# Side-chain swaps at a nanobody interface

The target is a polyhydroxyalkanoic acid system family protein from Limnohabitans sp. Rim8.

Target sequence: MADIEIHRPHGLDLARAQGLAQEWLAQAQNDWGMLCTHSTLAGQDTVTFERVGAKGVLQVDATHFDMHISLGFLLRAYKKKIEETINRNLDEALGRLA

Starting nanobody: QVQLVESGGGSVQAGGSLRLSCAASGNISRFNVVGWFRQAPGKEREGVAALIVSDGSTYYADSVKGRFTVSLDNAKNTVYLQMNSLKPEDTALYYCAALRLLSGGFYPPAQVYIYWGQGTQVTVSA

Predicted structure:
Amino acid sequence: MADIEIHRPHGLDLARAQGLAQEWLAQAQNDWGMLCTHSTLAGQDTVTFERVGAKGVLQVDATHFDMHISLGFLLRAYKKKIEETINRNLDEALGRLA
Amino acid sequence: QVQLVESGGGSVQAGGSLRLSCAASGNISRFNVVGWFRQAPGKEREGVAALIVSDGSTYYADSVKGRFTVSLDNAKNTVYLQMNSLKPEDTALYYCAALRLLSGGFYPPAQVYIYWGQGTQVTVSA
Repeated sequence: MADIEIHRPHGLDLARAQGLAQEWLAQAQNDWGMLCTHSTLAGQDTVTFERVGAKGVLQVDATHFDMHISLGFLLRAYKKKIEETINRNLDEALGRLA
Repeated sequence: QVQLVESGGGSVQAGGSLRLSCAASGNISRFNVVGWFRQAPGKEREGVAALIVSDGSTYYADSVKGRFTVSLDNAKNTVYLQMNSLKPEDTALYYCAALRLLSGGFYPPAQVYIYWGQGTQVTVSA
């Protein structure tokens, strides 16, 4: 059961959606210190990510971004602010590419 | 340089009470959230109770709600866990924990730190 669940249509071709996921992956690893994995199966990219206090998965297919995040007990105090920031970042990225 | 030191653990019969203390060596107001975790033999460590330092609001694991109370004494830099109506299932090593966020105004926070005490044992006999 995830604390934050985002299911977001992107309106991009798959290659552009995958590129966005790669940008997010690079940022997560380089700027936020997350441990990440990445795999592709049957037209779906899956990125897992983990840091102190949080873990989750981002899935990208031909039509949607799907993100599920579990928060550690102490970080749950910031659940709403984290969710708002993710949605704002997706809005910006999709507006820039649309 | 913040250290967290727990005390008040011990043995008690079911239905009894204990109060745990967690003394912080530095200014506890620098933390965002303080709280308690526990780890029973053969189980993963779980959150028990937490208090948000800025406004004093609290939240609890379902298994302890109504029986445990977390509180903060800012003047003493001390976090308390009052445990009432103790059950054998509450037997565990109890850890004090404090969360500090260092962010540049972005979310997710740029740096998340959790500080841990060394733990105090609570044993509840049937």

Everything said here about structure and binding comes from computed predictions, not measurements. Residues are numbered sequentially along each chain, without an antibody numbering scheme.

The site combines helices, strands and loops, and is largely hydrophobic. At the start, the target's F73, L74, A77 and Y78 meet residues from the binder's three CDR loops and its framework F37. The binder's CDR3 also reaches target W32, R51 and V52. Each variant is compared with the parent sequence, meaning the best design so far.

## Variant 1: Q111G

Binder Q111, in CDR3, only grazes target R51. What happens when its side chain is removed?

Result: Predicted binding is about the same, so the parent sequence stays. Glycine grazes R51 too, suggesting that the glutamine adds little in this pose.

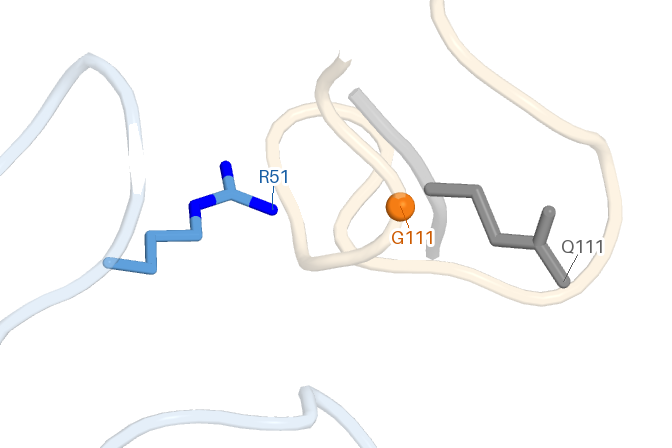
Q111G beside target R51, with the old side chain in gray, the new residue in orange and the target in blue. Each close-up shows one of several predicted models, with close polar atoms joined by dashes; the description keeps to bonds found in a majority of the models.

## Variant 2: V112I

Binder V112 lightly touches target R51 and V52. Does one more carbon matter here in CDR3?

Result: The swap is predicted to leave binding much as it is, and is not kept. Isoleucine rests against R51, but that contact apparently adds little.

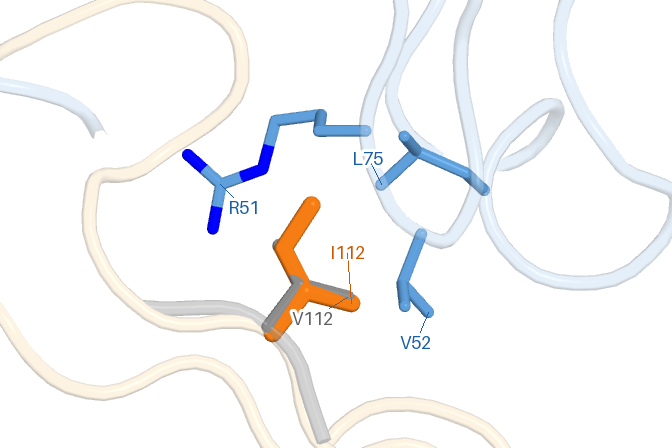
V112I with target R51, V52 and L75.

## Variant 3: L99H

Binder L99, early in CDR3, lies against target L74. How does histidine fare there?

Result: It is predicted to diminish binding and is dropped. No reliable pose emerges, but a polar ring is probably a poor partner for the target's leucine.

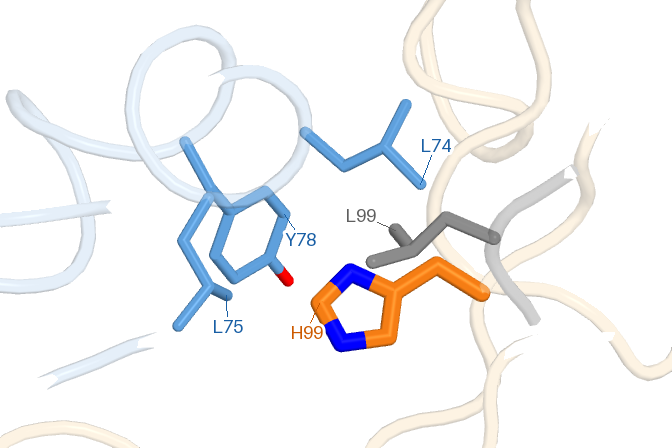
L99H with target L74, L75 and Y78.

## Variant 4: A50I

Binder A50, in CDR2, sits against target F73. What does a larger hydrophobic side chain do?

Result: Isoleucine is predicted to diminish binding sharply, so alanine stays. The complex cannot be modelled with confidence. Plausibly the space beside F73 fits a methyl group but not a bulky, branched side chain.

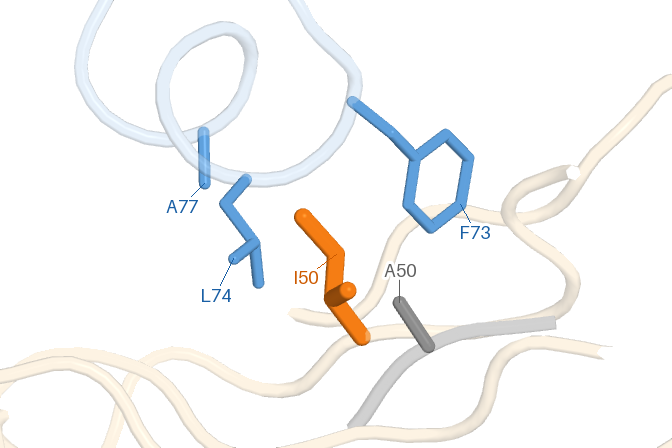
A50I with target F73, L74 and A77.

## Variant 5: P108E

Binder P108, in CDR3, leans on target W32. What follows when its ring gives way to a flexible acid?

Result: Expected binding hardly moves, and proline remains. Glutamate finds no lasting contact, but the pose shifts and binder P109 takes over at W32, which may compensate.

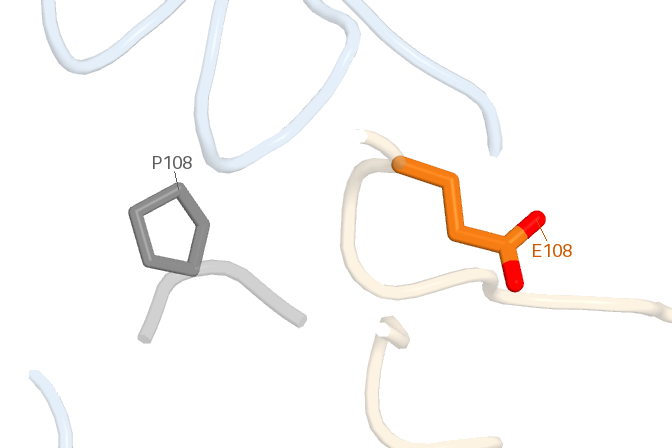
P108E, with the old binder laid onto the new pose.

## Variant 6: A110G

Binder A110, in CDR3, hydrogen-bonds through its backbone to target R51. Does its methyl group matter?

Result: No real change in binding is predicted, and the swap is set aside. Glycine makes the same bond, which needs no side chain.

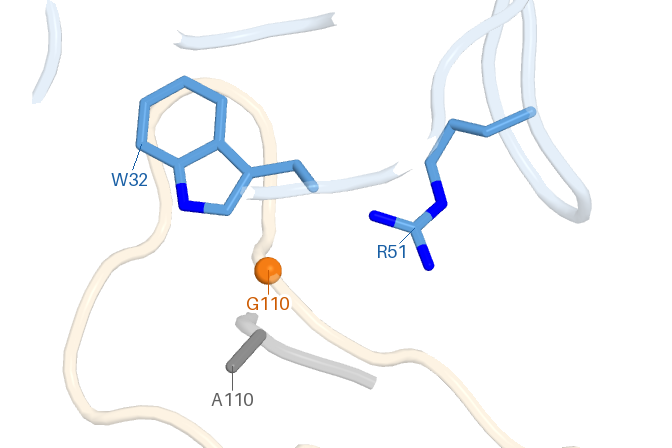
A110G with target W32 and R51.

## Variant 7: P109N

Binder P109 also makes a backbone hydrogen bond to target R51. How does CDR3 respond to a neutral, polar asparagine?

Result: Modelled binding holds level, and the parent sequence is unchanged. Asparagine loses the bond and only brushes target W32, so that bond seems dispensable.

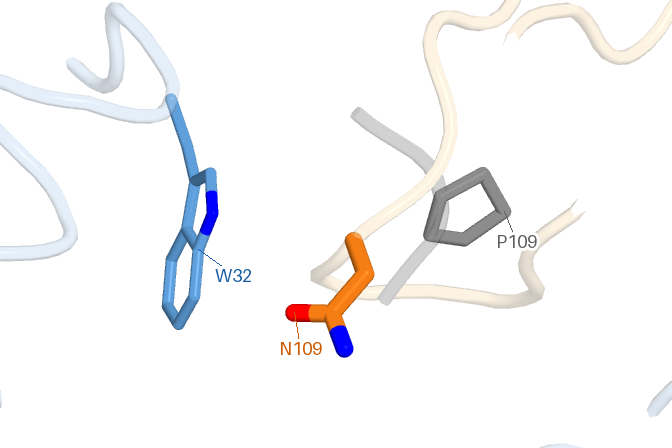
P109N near target W32, with the old binder laid onto the new pose.

## Variant 8: P109E

What if the same binder proline, with its backbone bond to target R51, becomes glutamate?

Result: This swap is predicted to diminish binding greatly and is rejected. There is no trustworthy pose to explain why. Since asparagine is tolerated, the negative charge is a likelier cause than the loss of proline.

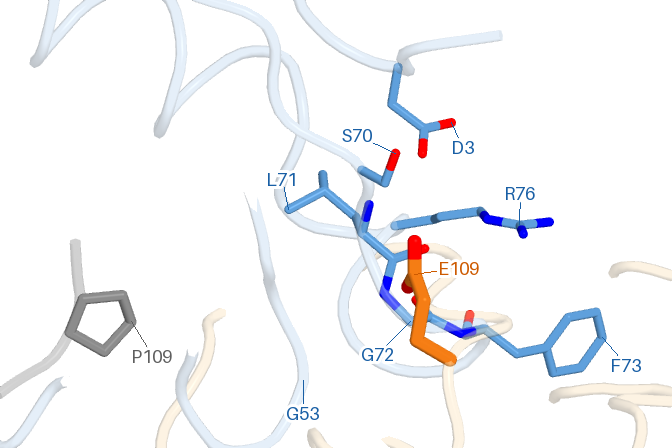
P109E laid onto the earlier pose, near target residues including D3, F73 and R76.

## Variant 9: Y59F

Binder Y59, in CDR2, rests on target F73. What is its hydroxyl worth?

Result: Predicted binding is essentially unaltered, and tyrosine stays. Phenylalanine only skims F73, while binder Y107 and A110 gain contact with target W32, perhaps balancing the loss.

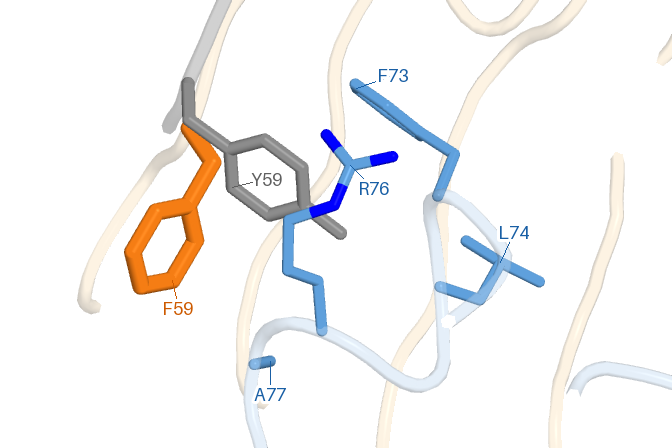
Y59F with target F73, L74, R76 and A77.

## Variant 10: Y107T

Binder Y107, in CDR3, makes glancing contact with target I82 and T85. What happens with the much smaller threonine?

Result: Binding is computed to be similar, and the swap is not adopted. Threonine has no stable partner. In a shifted pose, binder F106 meets target L75 and I82, and binder P108 meets target D31. The tyrosine apparently contributes little that its neighbours cannot replace.

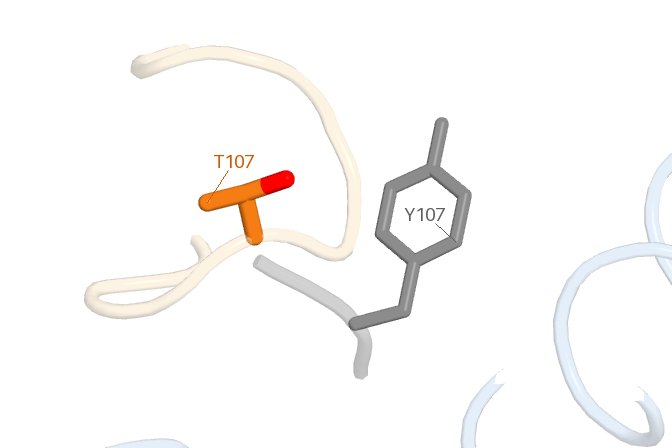
Y107T, with the old binder laid onto the new pose.

## Variant 11: P108D

Binder P108 contacts target W32. Does aspartate behave differently from the longer glutamate?

Result: Predicted binding again stays level, so proline is retained. Aspartate keeps the W32 contact, and this pose seems to have no special need for proline here.

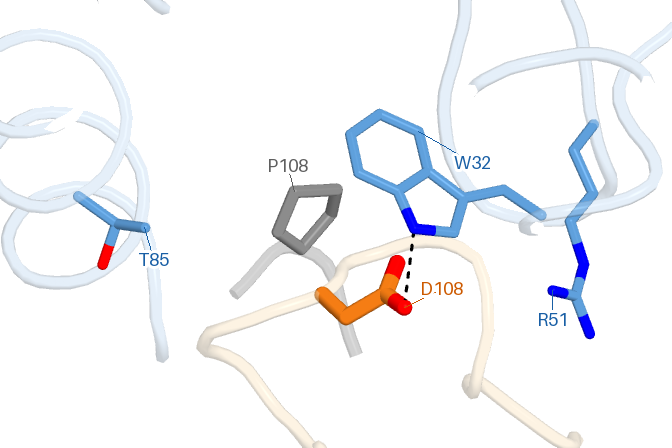
P108D with target W32, R51 and T85.

## Variant 12: Y59N

Binder Y59 lies against target F73. What if asparagine replaces the whole aromatic side chain?

Result: Little change in binding is expected, and the parent sequence stands. Asparagine just reaches target F73 and A77, and binder I114 leaves target V52. New contacts, from binder P108 to target F49 and binder A110 to target W32, may offset this.

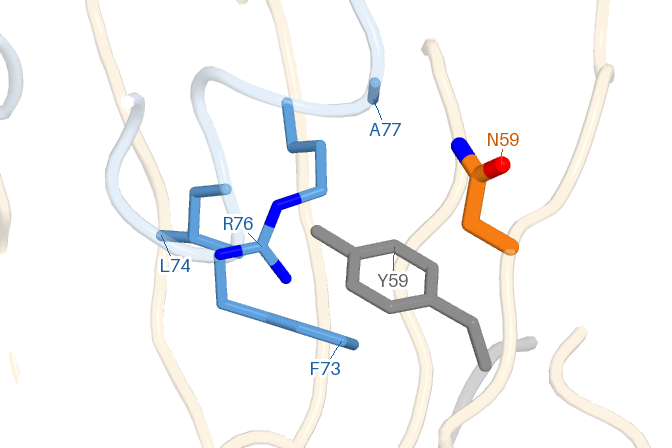
Y59N with target F73, L74, R76 and A77.

## Variant 13: Y107F

Binder Y107 grazes target I82 and T85. What happens if it keeps its ring and loses its hydroxyl?

Result: The swap is predicted to boost binding and enters the parent sequence. F107 occupies a different place, among target W24, A28, M34, F49, L58 and M67. Binder F106 gains a backbone hydrogen bond to target Q27 and contacts with M67 and N89, while binder P108 leaves target W32. Burying an unpaired hydroxyl is costly, so removing it probably lets the ring enter this hydrophobic pocket, which threonine would be too small and polar to fill.

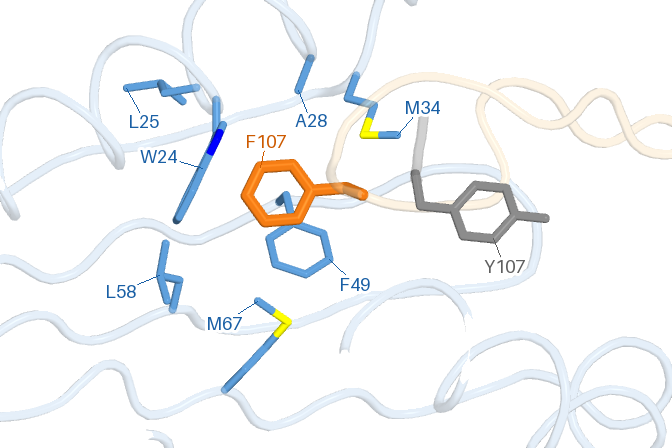
Y107F among target W24, M34, F49 and M67, with the old binder laid onto the new pose.

## Variant 14: S54Y

In the new parent sequence, binder S54 in CDR2 hydrogen-bonds to target K81. How does tyrosine's more distant hydroxyl compare?

Result: Tyrosine is predicted to diminish binding, so serine stays. Y54 holds no consistent contact, likely because its hydroxyl lies too far out to reproduce the bond.

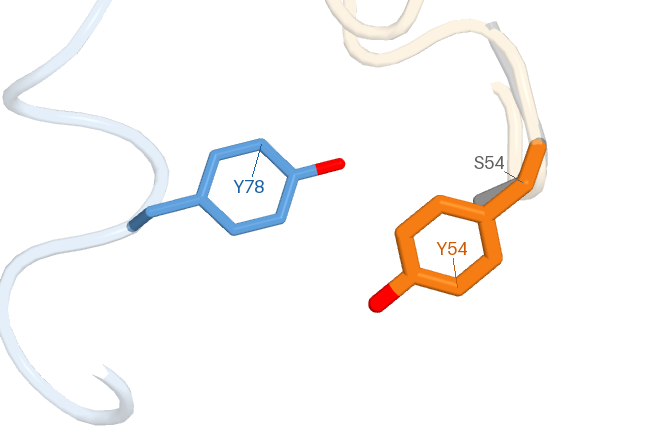
S54Y near target Y78, with the old binder laid onto the new pose.

## Variant 15: F106Y

Binder F106, in CDR3, nestles against target W24, M67, N89 and L90, with backbone hydrogen bonds to Q27 and N89. What does adding a hydroxyl do?

Result: Predicted binding diminishes, and the swap is discarded. Y106 lies against only Q27 and N89, without those bonds. Binder F107 loses target A28 and M34, and binder Y59 loses a hydrogen bond to target R76, although binder L101 gains target L75. The hydroxyl probably keeps the ring out of its nonpolar seat.

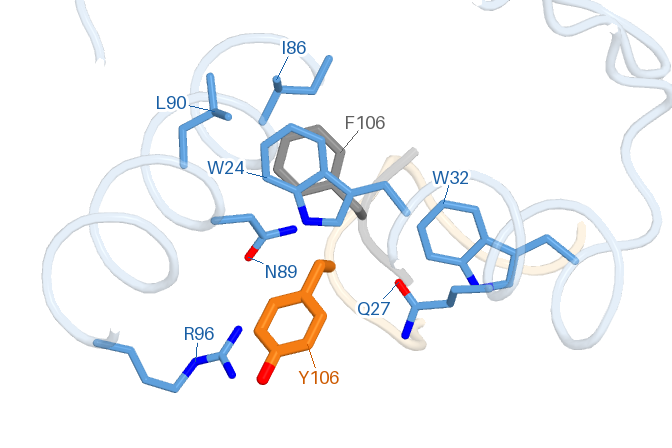
F106Y with target residues including W24, Q27, N89 and L90.

## Variant 16: Q111G

Binder Q111 now rests against target W32. What does glycine do in this setting?

Result: Here it is predicted to diminish binding and is not kept. G111 merely brushes target R51. Binder G105 and F106 lose backbone bonds to target N89 and Q27 respectively, and F106 leaves target M67. The glutamine may be bracing this arrangement of the loop.

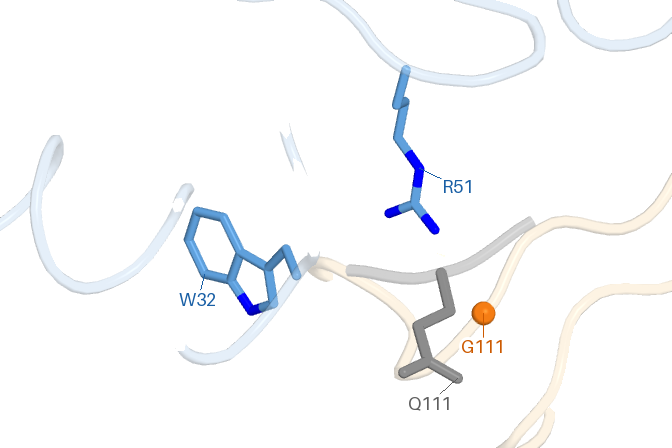
Q111G with target W32 and R51.

## Variant 17: F107V

Binder F107 sits among target W24, A28, M34, F49, L58 and M67. How does a smaller hydrophobic residue compare?

Result: Valine is predicted to diminish binding, so phenylalanine remains. V107 only skims target I86 and N89, binder F106 loses both backbone bonds, and binder P108 leaves target T85. The pocket seems to need bulk as well as nonpolar character.

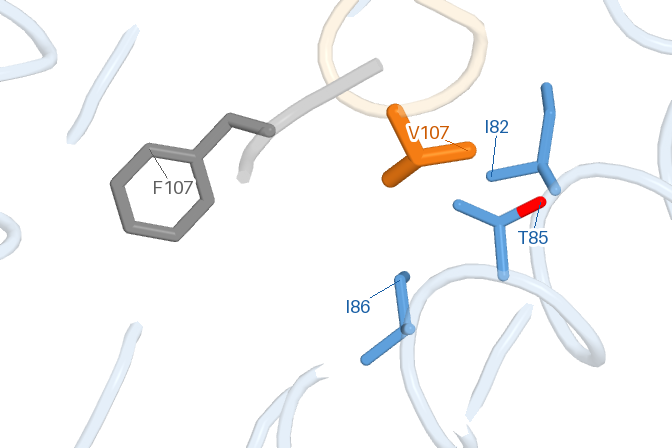
F107V near target I82, T85 and I86, with the old binder laid onto the new pose.

## Variant 18: P109F

Binder P109 now touches target L75 and still bonds through its backbone to target R51. What does phenylalanine do here?

Result: A boost in binding is predicted, and F109 joins the parent sequence. Its ring settles among target M34, F49, A54, I69 and I82, and binder V112 picks up a backbone bond to R51. Binder F106 gains target I86, and binder P108 gains target I82. Filling more of the hydrophobic surface probably outweighs the losses, which include hydrogen bonds from binder Y59 and G105 to target R76 and N89 respectively.

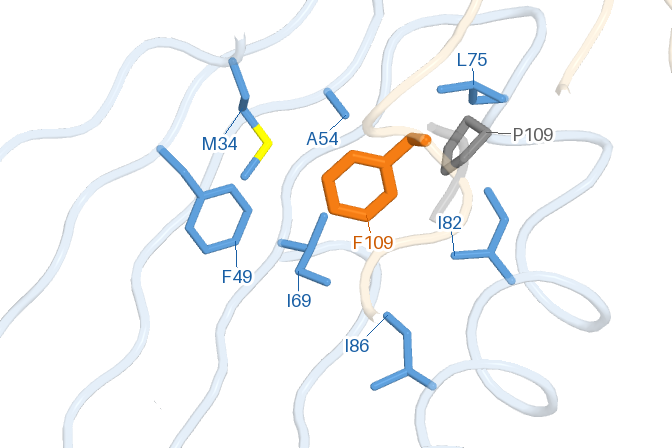
P109F with target residues including M34, F49, A54, I69 and I82.

## Variant 19: Q111G

With F109 in place, binder Q111 still lies against target W32. What does removing its side chain do?

Result: The swap is now predicted to boost binding and is carried forward. Glycine hardly touches W32, but binder L102 moves against it, binder V112 meets target L75, and binder Y59 regains its bond to target R76. Binder F106 and F107 give up target M67 and F49 respectively. Glycine's flexibility may help the repacked loop settle. The same swap is neutral or harmful in earlier parent sequences, so its effect appears to depend on its neighbours.

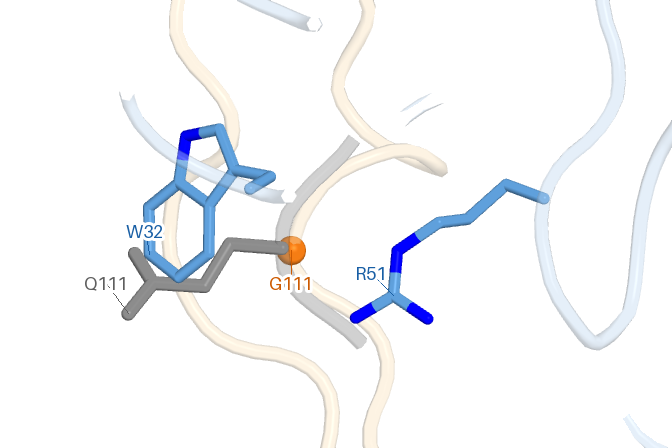
Q111G with target W32 and R51.

## The final design

The best design carries Y107F, P109F and Q111G, which together are predicted to boost binding greatly over the start. Its interface is modelled with confidence.

Final sequence: QVQLVESGGGSVQAGGSLRLSCAASGNISRFNVVGWFRQAPGKEREGVAALIVSDGSTYYADSVKGRFTVSLDNAKNTVYLQMNSLKPEDTALYYCAALRLLSGGFFPFAGVYIYWGQGTQVTVSA

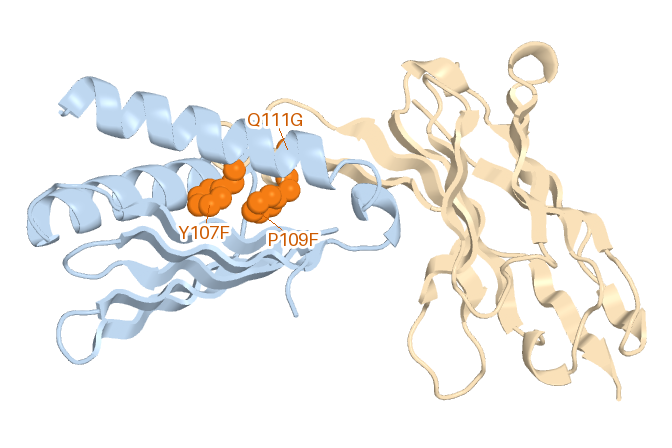
The final complex, with the target pale blue, the binder pale orange and the changes Y107F, P109F and Q111G as orange spheres.

## What does this target want from a binder?

The predictions favor large, nonpolar rings in CDR3. Binder F106 lies against target W24, I86 and L90; binder F107 against target W24, L25, M34 and M67; and binder F109 against target F49, A54 and I69. Backbone hydrogen bonds flank them, from binder G105 and F106 to target N89, and from binder A110 and V112 to target R51. Glycine at binder position 111 is favored only once F109 has joined F107.

On the target's F73, L74 and Y78 patch, the modelled interface rests on hydrophobic binder residues, including V33, F37, a small A50, L99 and L101. Serine is preferred to tyrosine at binder position 54. Positions 59, 108, 110 and 112 tolerate the swaps tried, though these are tested only in the starting design.

In the binder, the predictions argue against branched bulk at 50, histidine at 99, a ring hydroxyl at 106 or 107, a small residue in place of F107, and glutamate at 109.